# Mutations at a nanobody interface with a PAAR domain-containing protein

The target, a PAAR domain-containing protein from *Pluralibacter gergoviae*: MPAIICLGDVTTHGGEIVSVSSTMFIDGIQVALIGDIVSCPIHGSNKIIEGAISTQENGMAVVVENCLTECGSKVISLQHHALVEE

The starting nanobody, numbered sequentially rather than by an antibody scheme: QVQLVESGGGLVQPGGRLRLSCAASGFISGIAIMQWYRQSPGTERELVAAIVIYNGITDYGDSVKGRFTISRDNAKTTVYLEMNSLKPEDTATYYCSATVSRSLYWGRGTQVTVSS

Modelled complex:
């Protein structure tokens, strides 16, 4: 299963997930849903438009790694990099 | 702090090829994603390619898919951009960038000119 995306995770455009709407947490960090907001340094604020079809909260899909945003970026989990950076 | 140095830019004829390099130094263990961007005068900077360091996920701009390839030398934290079938519209300053935590670092850029 791909990594679940949370508040503060990043994008391939150097952006960041800045607003999330779920009530779910992974390791104390709020989980992102489709429609949640990224801030892209190139394209400004835009929404996550993909998520895991099989996993939802109130009809909104949970966002996983490699999902697309409106500006074409892909969302990437920082938790994997926190484990690599000692 | 991360420092990024691009190299490999130059003048090339249409249909030609170039290989750009971006060498990262400093806090390289903190780099999550490395990217190539480009910008022509009077235009917005656009994504060319990106690679996620730990798992190799790549992302490409629509205008370069199938012609450009991003890759990484894990031993030296260097990323490459292999540019094939170059067109005049690929003429731009190419910038390397790195995502470290939630901060974005930029190189100074290297010029690529595709002209007869």
């Amino acid at each position: 299963m791909p990594a679940i995306i949370c508040l503060g995770d990043v994008t391939t455009h150097g952006g960041e997930i800045v607003s999330v709407s779920s009530t779910m947490f992974i390791d104390g960090i709020q989980v992102a849903l489709i429609g949640d907001i990224v801030s892209c340094p190139i394209h400004g604020s835009n929404k996550i438009i993909e998520g895991a079809i099989s996993t939802q909260e109130n009809g909104m899909a949970v966002v996983v790694e490699n999902c697309l945003t409106e500006c074409g970026s892909k969302v990437i989990s920082l938790q994997h990099h926190a484990l690599v950076e000692e | 702090q991360v420092q990024l140095v691009e190299s490999g830019g130059g003048l090339v004829q249409p249909g030609g090829r170039l290989r750009l390099s971006c060498a990262a130094s400093g806090f390289i263990s903190g780099i999550a994603i490395m990217q190539w961007y480009r910008q022509s005068p009077g235009t917005e900077r656009e994504l060319v390619a990106a690679i996620v360091i730990y798992n190799g996920i790549t992302d490409y701009g629509d205008s370069v898919k199938g012609r450009f390839t991003i890759s990484r030398d894990n031993a030296k934290t260097t990323v490459y951009l292999e540019m094939n079938s170059l067109k005049p519209e690929d003429t731009a300053t190419y910038y390397c960038s790195a995502t470290v935590s939630r901060s974005l670092y930029w190189g100074r850029g290297t010029q690529v000119t595709v002209s007869s």

The target's site comprised a stretch from Val10 to Glu16, loop residues Ile42 and Glu65, strand residues Asn66, Lys74 and Ile76, and helical Leu78, His80 and His81. All three nanobody CDRs contacted it, as did framework Tyr37 and Leu47. Structures and changes in binding were computed, not measured. Each mutant was built on, and compared with, the best design so far, termed the reference.

## I33V, Y54R, S101R and L104N

After these mutations, predicted affinity was higher, and the mutant became the reference. In CDR2, Arg54 replaced tyrosine's hydrogen bonds to target Glu65 and His80 with a salt bridge to Glu65. In CDR3, Arg101 packed against target Leu78, and Asn104 added a hydrogen bond, impossible for leucine's side chain, to the backbone of target Gly14. CDR1 Val33 retained target Ile76 but lost Thr12. Individual contributions were unresolved.

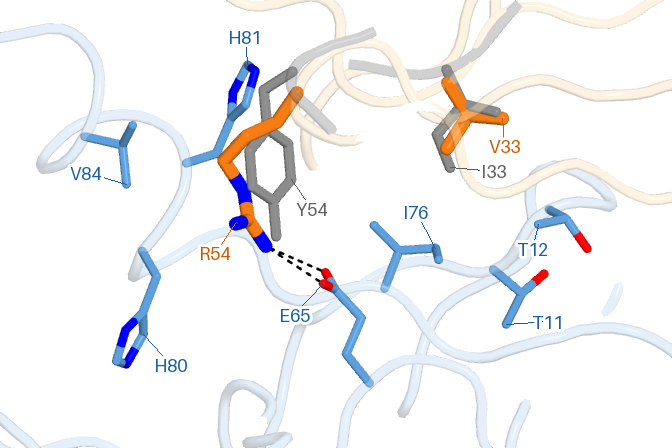
Y54R and I33V with target Thr12, Glu65, Ile76 and His80; old side chains are gray, new ones orange and target residues blue. In every panel, a dashed line is a polar contact in that particular model; the text counts only contacts that most of the models share.

## N104S

Following N104S, the nanobody was predicted to bind less tightly. Asparagine's packing and hydrogen bond with target Gly14 both disappeared, suggesting that serine was too short to reach.

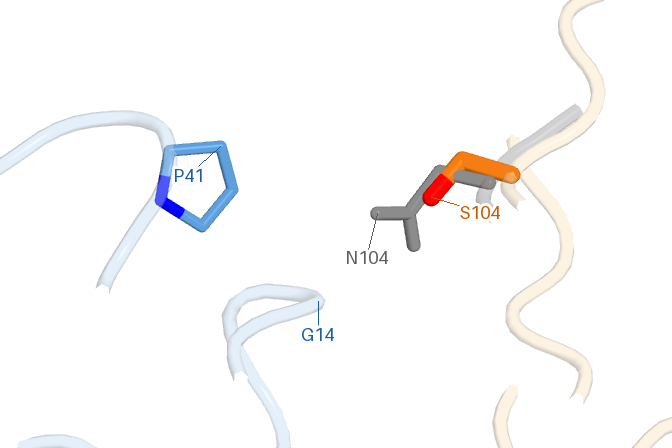
N104S with target Gly14 and Pro41.

## I31E, A32G, R54K and V100I

This combination was predicted to be strongly unfavorable, and no reliable binding arrangement emerged. Binder Ile31, Ala32 and Val100 had only grazed the target, while Arg54 had paired with its Glu65. Added charge or flexibility in CDR1 may have contributed.

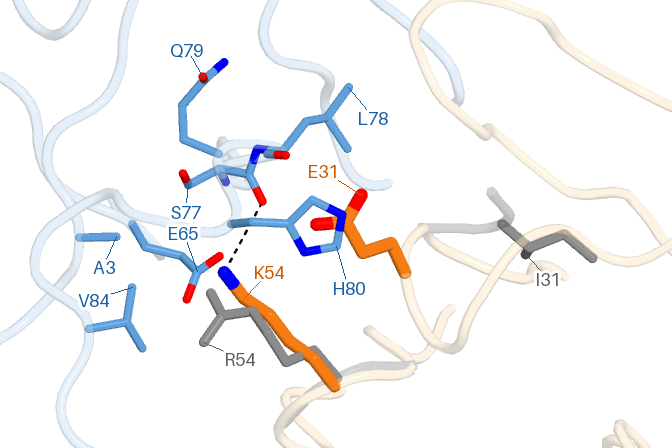
R54K and I31E with target Glu65, Leu78 and His80.

## V33I

After the reversion V33I, modelled affinity was lower. The larger side chain met target Thr12 instead of Ile76, and the nanobody shifted. Despite new contacts elsewhere, binder Tyr37 lost its hold on target His13 and Ile42. Valine apparently fitted this space better.

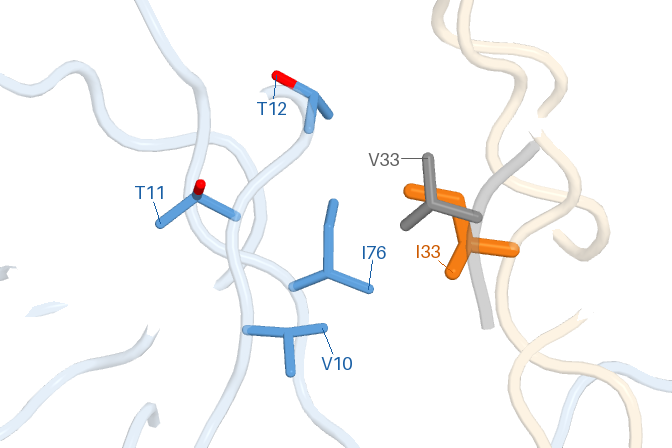
V33I with target Thr12 and Ile76.

## S29K and N104S

Following S29K and N104S, weaker binding was expected. CDR1 Lys29 only brushed target Leu83, and Ser104 again lacked the hydrogen bond to target Gly14, consistent with the single mutant. Binder Ile57 and Thr58 also lost contacts with target Asn66 and Lys74.

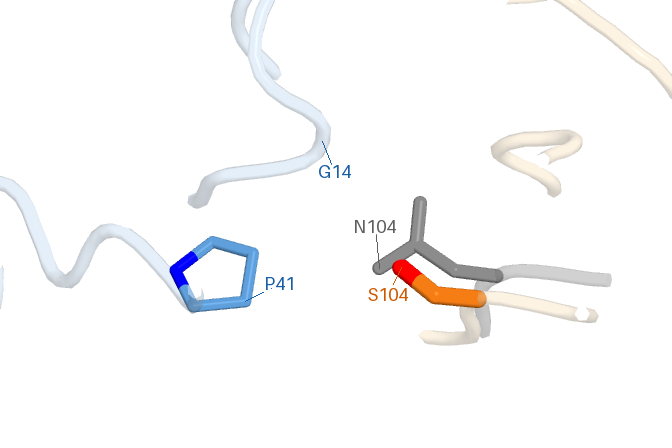
N104S with target Gly14 and Pro41.

## R54K and I57L

These CDR2 mutations had essentially no predicted effect, and the reference was retained. Lys54 preserved the salt bridge to target Glu65 and hydrogen-bonded to His80 and the Ser77 backbone. Leu57 scarcely reached target Asn66, and neighboring CDR2 contacts were lost, so gains and losses may have cancelled.

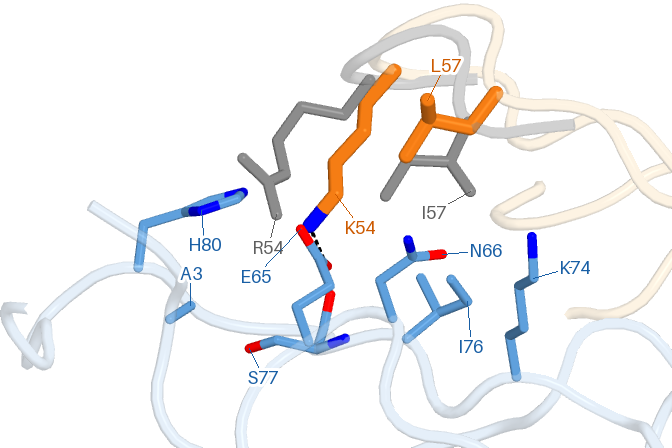
R54K and I57L with target Glu65, Asn66, Ser77 and His80.

## T99A and R101S

After T99A and R101S, computed affinity was much lower, with no dependable pose. Thr99 had rested on target Val10 and Gly14, and Arg101 on Leu78. Shortening both plausibly deprived CDR3 of support.

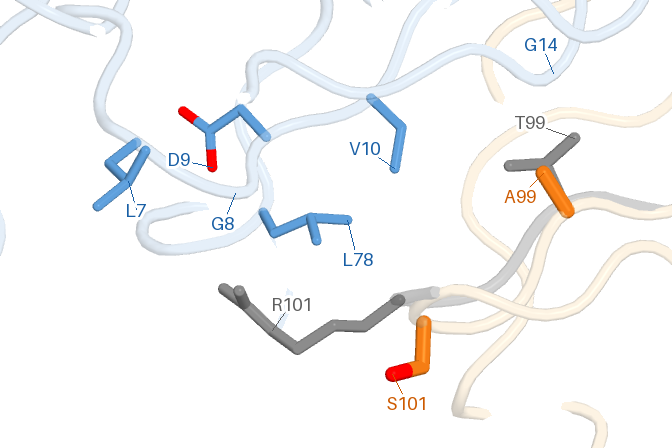
R101S and T99A, overlaid on the reference pose, with target Val10, Gly14 and Leu78.

## I57T and T99N

Following I57T and T99N, the nanobody was predicted to bind far less tightly and could not be placed with confidence. Greater polarity may have disrupted the packing of Ile57 on target Asn66, of Thr99 on target Val10 and Gly14, or both.

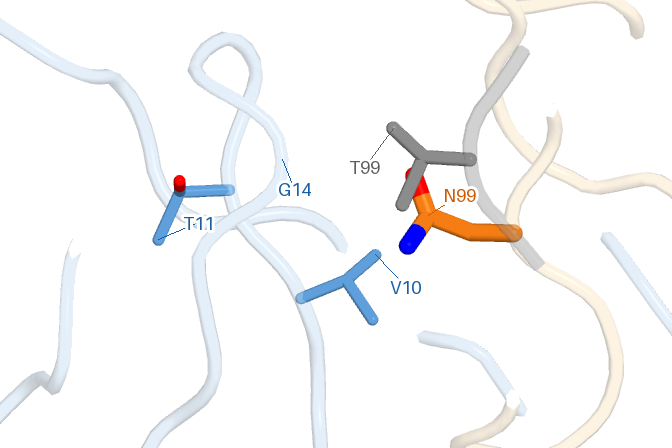
T99N with target Val10, Thr11 and Gly14.

## S103G

S103G was predicted to be favorable and was carried forward. Neither residue made lasting contact with the target, and binder Arg54 lost its packing on target His81, so contacts did not explain the gain. Glycine may have eased the CDR3 backbone into a suitable conformation.

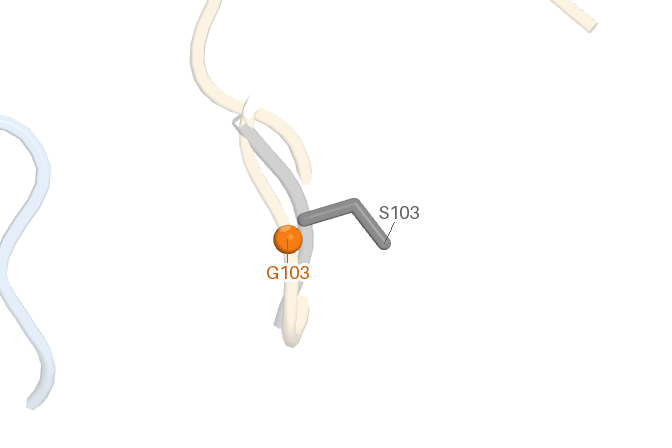
S103G, with no target residue close enough to draw.

## R54K and T58R

After R54K and T58R, predicted affinity was about the same, and the reference stood. Lys54 again paired with target Glu65, suggesting that either positive residue could serve. Arg58 gave up a backbone hydrogen bond to target Lys74, while binder Val33 and Asn55 also lost contacts, without evident net cost.

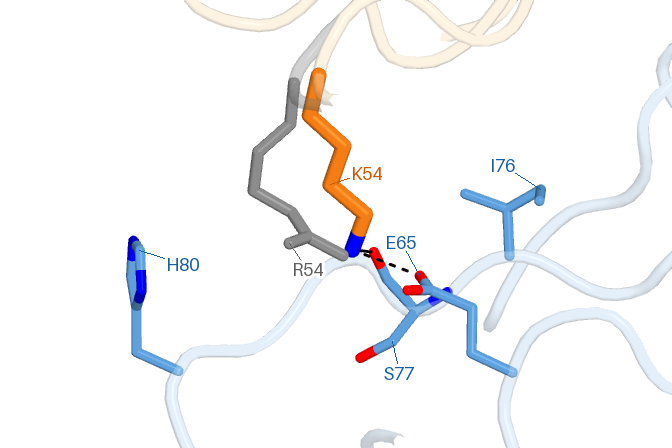
R54K with target Glu65, Ser77 and His80.

## A32S and R102Q

Following A32S and R102Q, looser binding was predicted. Ser32, like alanine, merely grazed target Val10 and Leu78, while Gln102 lost arginine's faint contact with target Glu16. Either a hydroxyl beside hydrophobic residues or lost charge attraction could have been responsible.

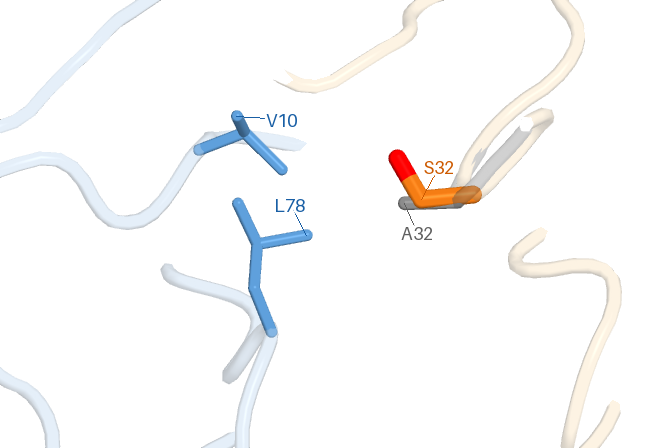
A32S with target Val10 and Leu78.

## V52A and R101K

This pair was computed to be favorable and became the reference. Ala52 still packed on target Ile76, and Lys101 on Leu78. Binder Ile57 now also reached Ile76, and binder Asp59 gained a hydrogen bond to target His13. The smaller alanine may have let CDR2 settle closer, although neither mutation was tested alone.

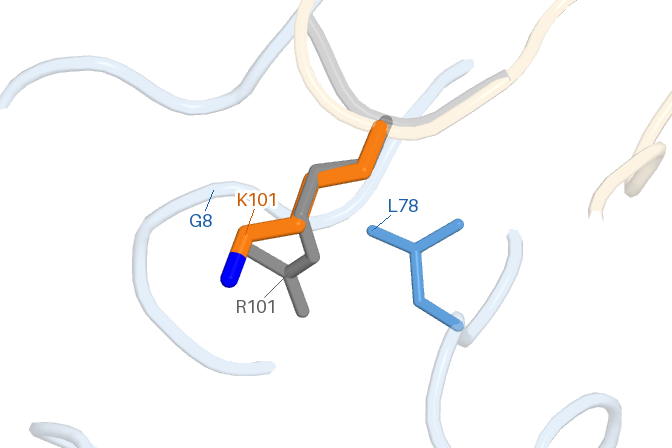
R101K with target Gly8 and Leu78.

## A50L

After A50L in CDR2, modelled affinity was lower. Leucine kept contact with target Thr12, but binder Val33 and Ile57 both lost target Ile76. The added bulk probably displaced them, outweighing new contacts with target Ile42 and Asn66.

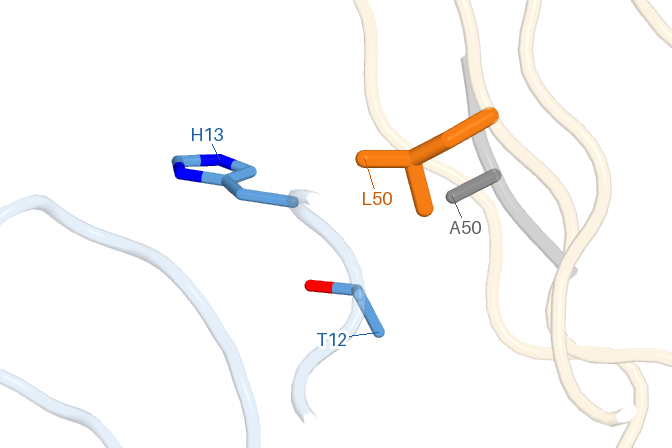
A50L with target Thr12 and His13.

## R54V, D59S, T99I and V100T

Following these mutations, far weaker binding was expected, and no credible pose was found. They replaced the residues that had packed on target His80 and His81 (Arg54), hydrogen-bonded to Thr12 and His13 (Asp59), and rested on Val10 (Thr99 and, marginally, Val100). No single cause could be identified.

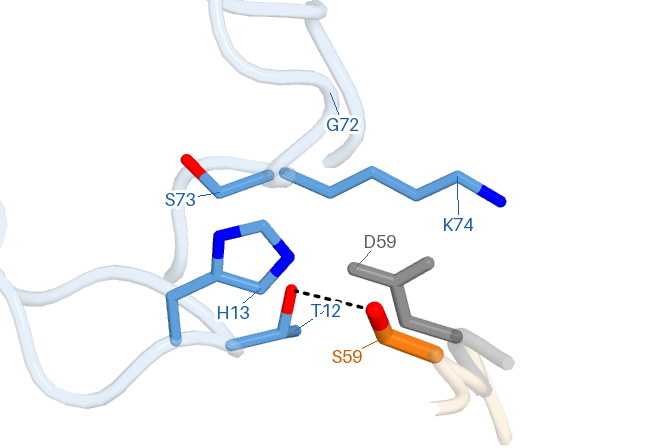
D59S with target Thr12, His13 and Lys74.

## A32L and R102S

A32L with R102S was predicted to be unfavorable. Leu32 packed more fully on target Val10 and Leu78, but Ser102 lost touch with target Glu16. Both mutants lacking Arg102 thus fared worse, hinting at useful electrostatic attraction, though both also altered Ala32.

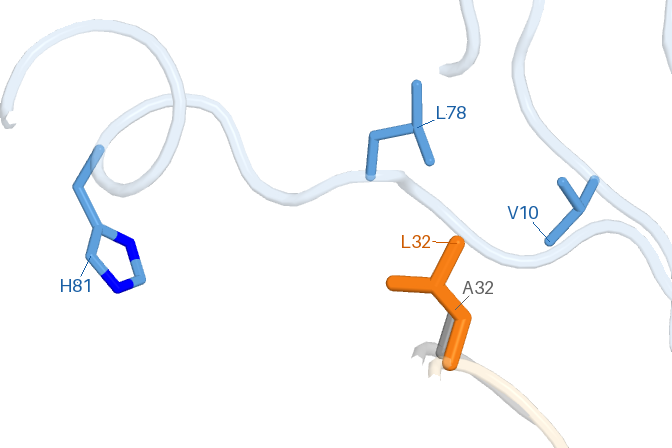
A32L with target Val10, Leu78 and His81.

## S29Y, I31F, I57Y and V100P

After these mutations, predicted affinity was much lower. Phe31 gained packing on target His80 and Leu83, Tyr57 kept isoleucine's partners, Tyr29 remained uninvolved, and Pro100 only skimmed the surface. However, binder Val33 and Gln35 lost target Thr12, and binder Thr58 its hydrogen bond to Lys74. Aromatic bulk or proline's rigidity may have unseated the nanobody.

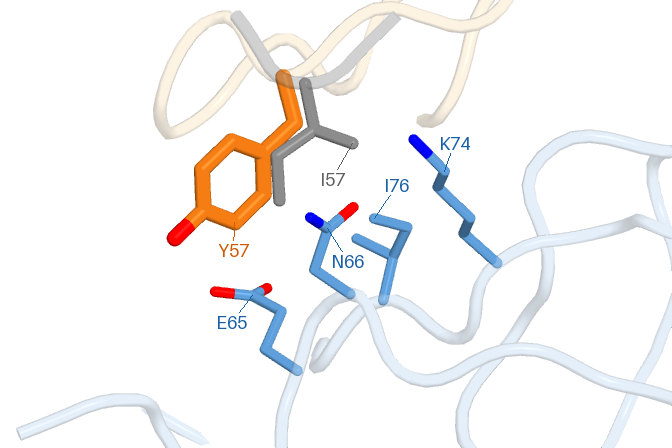
I57Y with target Glu65, Asn66, Lys74 and Ile76.

## The final design and the target's preferences

The best design carried I33V, V52A, Y54R, S101K, S103G and L104N. It had a confidently modelled interface and was predicted to bind far better than the starting nanobody.

Final sequence: QVQLVESGGGLVQPGGRLRLSCAASGFISGIAVMQWYRQSPGTERELVAAIAIRNGITDYGDSVKGRFTISRDNAKTTVYLEMNSLKPEDTATYYCSATVKRGNYWGRGTQVTVSS

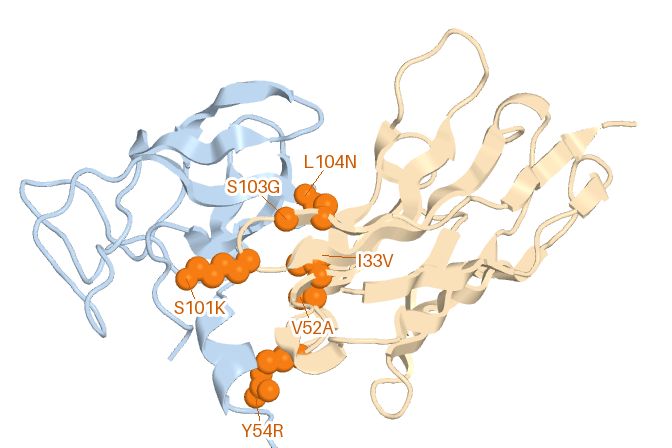
The final complex, with the target pale blue, the nanobody pale orange and mutated side chains as orange spheres.

The predictions favored compact binder residues against target Thr12 and Ile76: Val33, Ala50 and, less certainly, Ala52, flanked by Ile57. Polar residues suited the target's Thr12–Gly14 segment, where binder Gln35, Tyr37 and Asn104 hydrogen-bonded to the backbone and Asp59 engaged Thr12 and His13. Long, positive side chains suited binder positions 54, beside target Glu65 and His80, and 101, on target Leu78, although Arg54's salt bridge was absent from the final model. Glycine was preferred at binder position 103.

The predictions argued against enlarging binder positions 33 and 50 or shortening Asn104 to serine. They also favored retaining Thr99 against target Val10 and Gly14, since every mutant replacing it lacked a reliable pose, and retaining Ala32 and Arg102, although none of these three was mutated alone.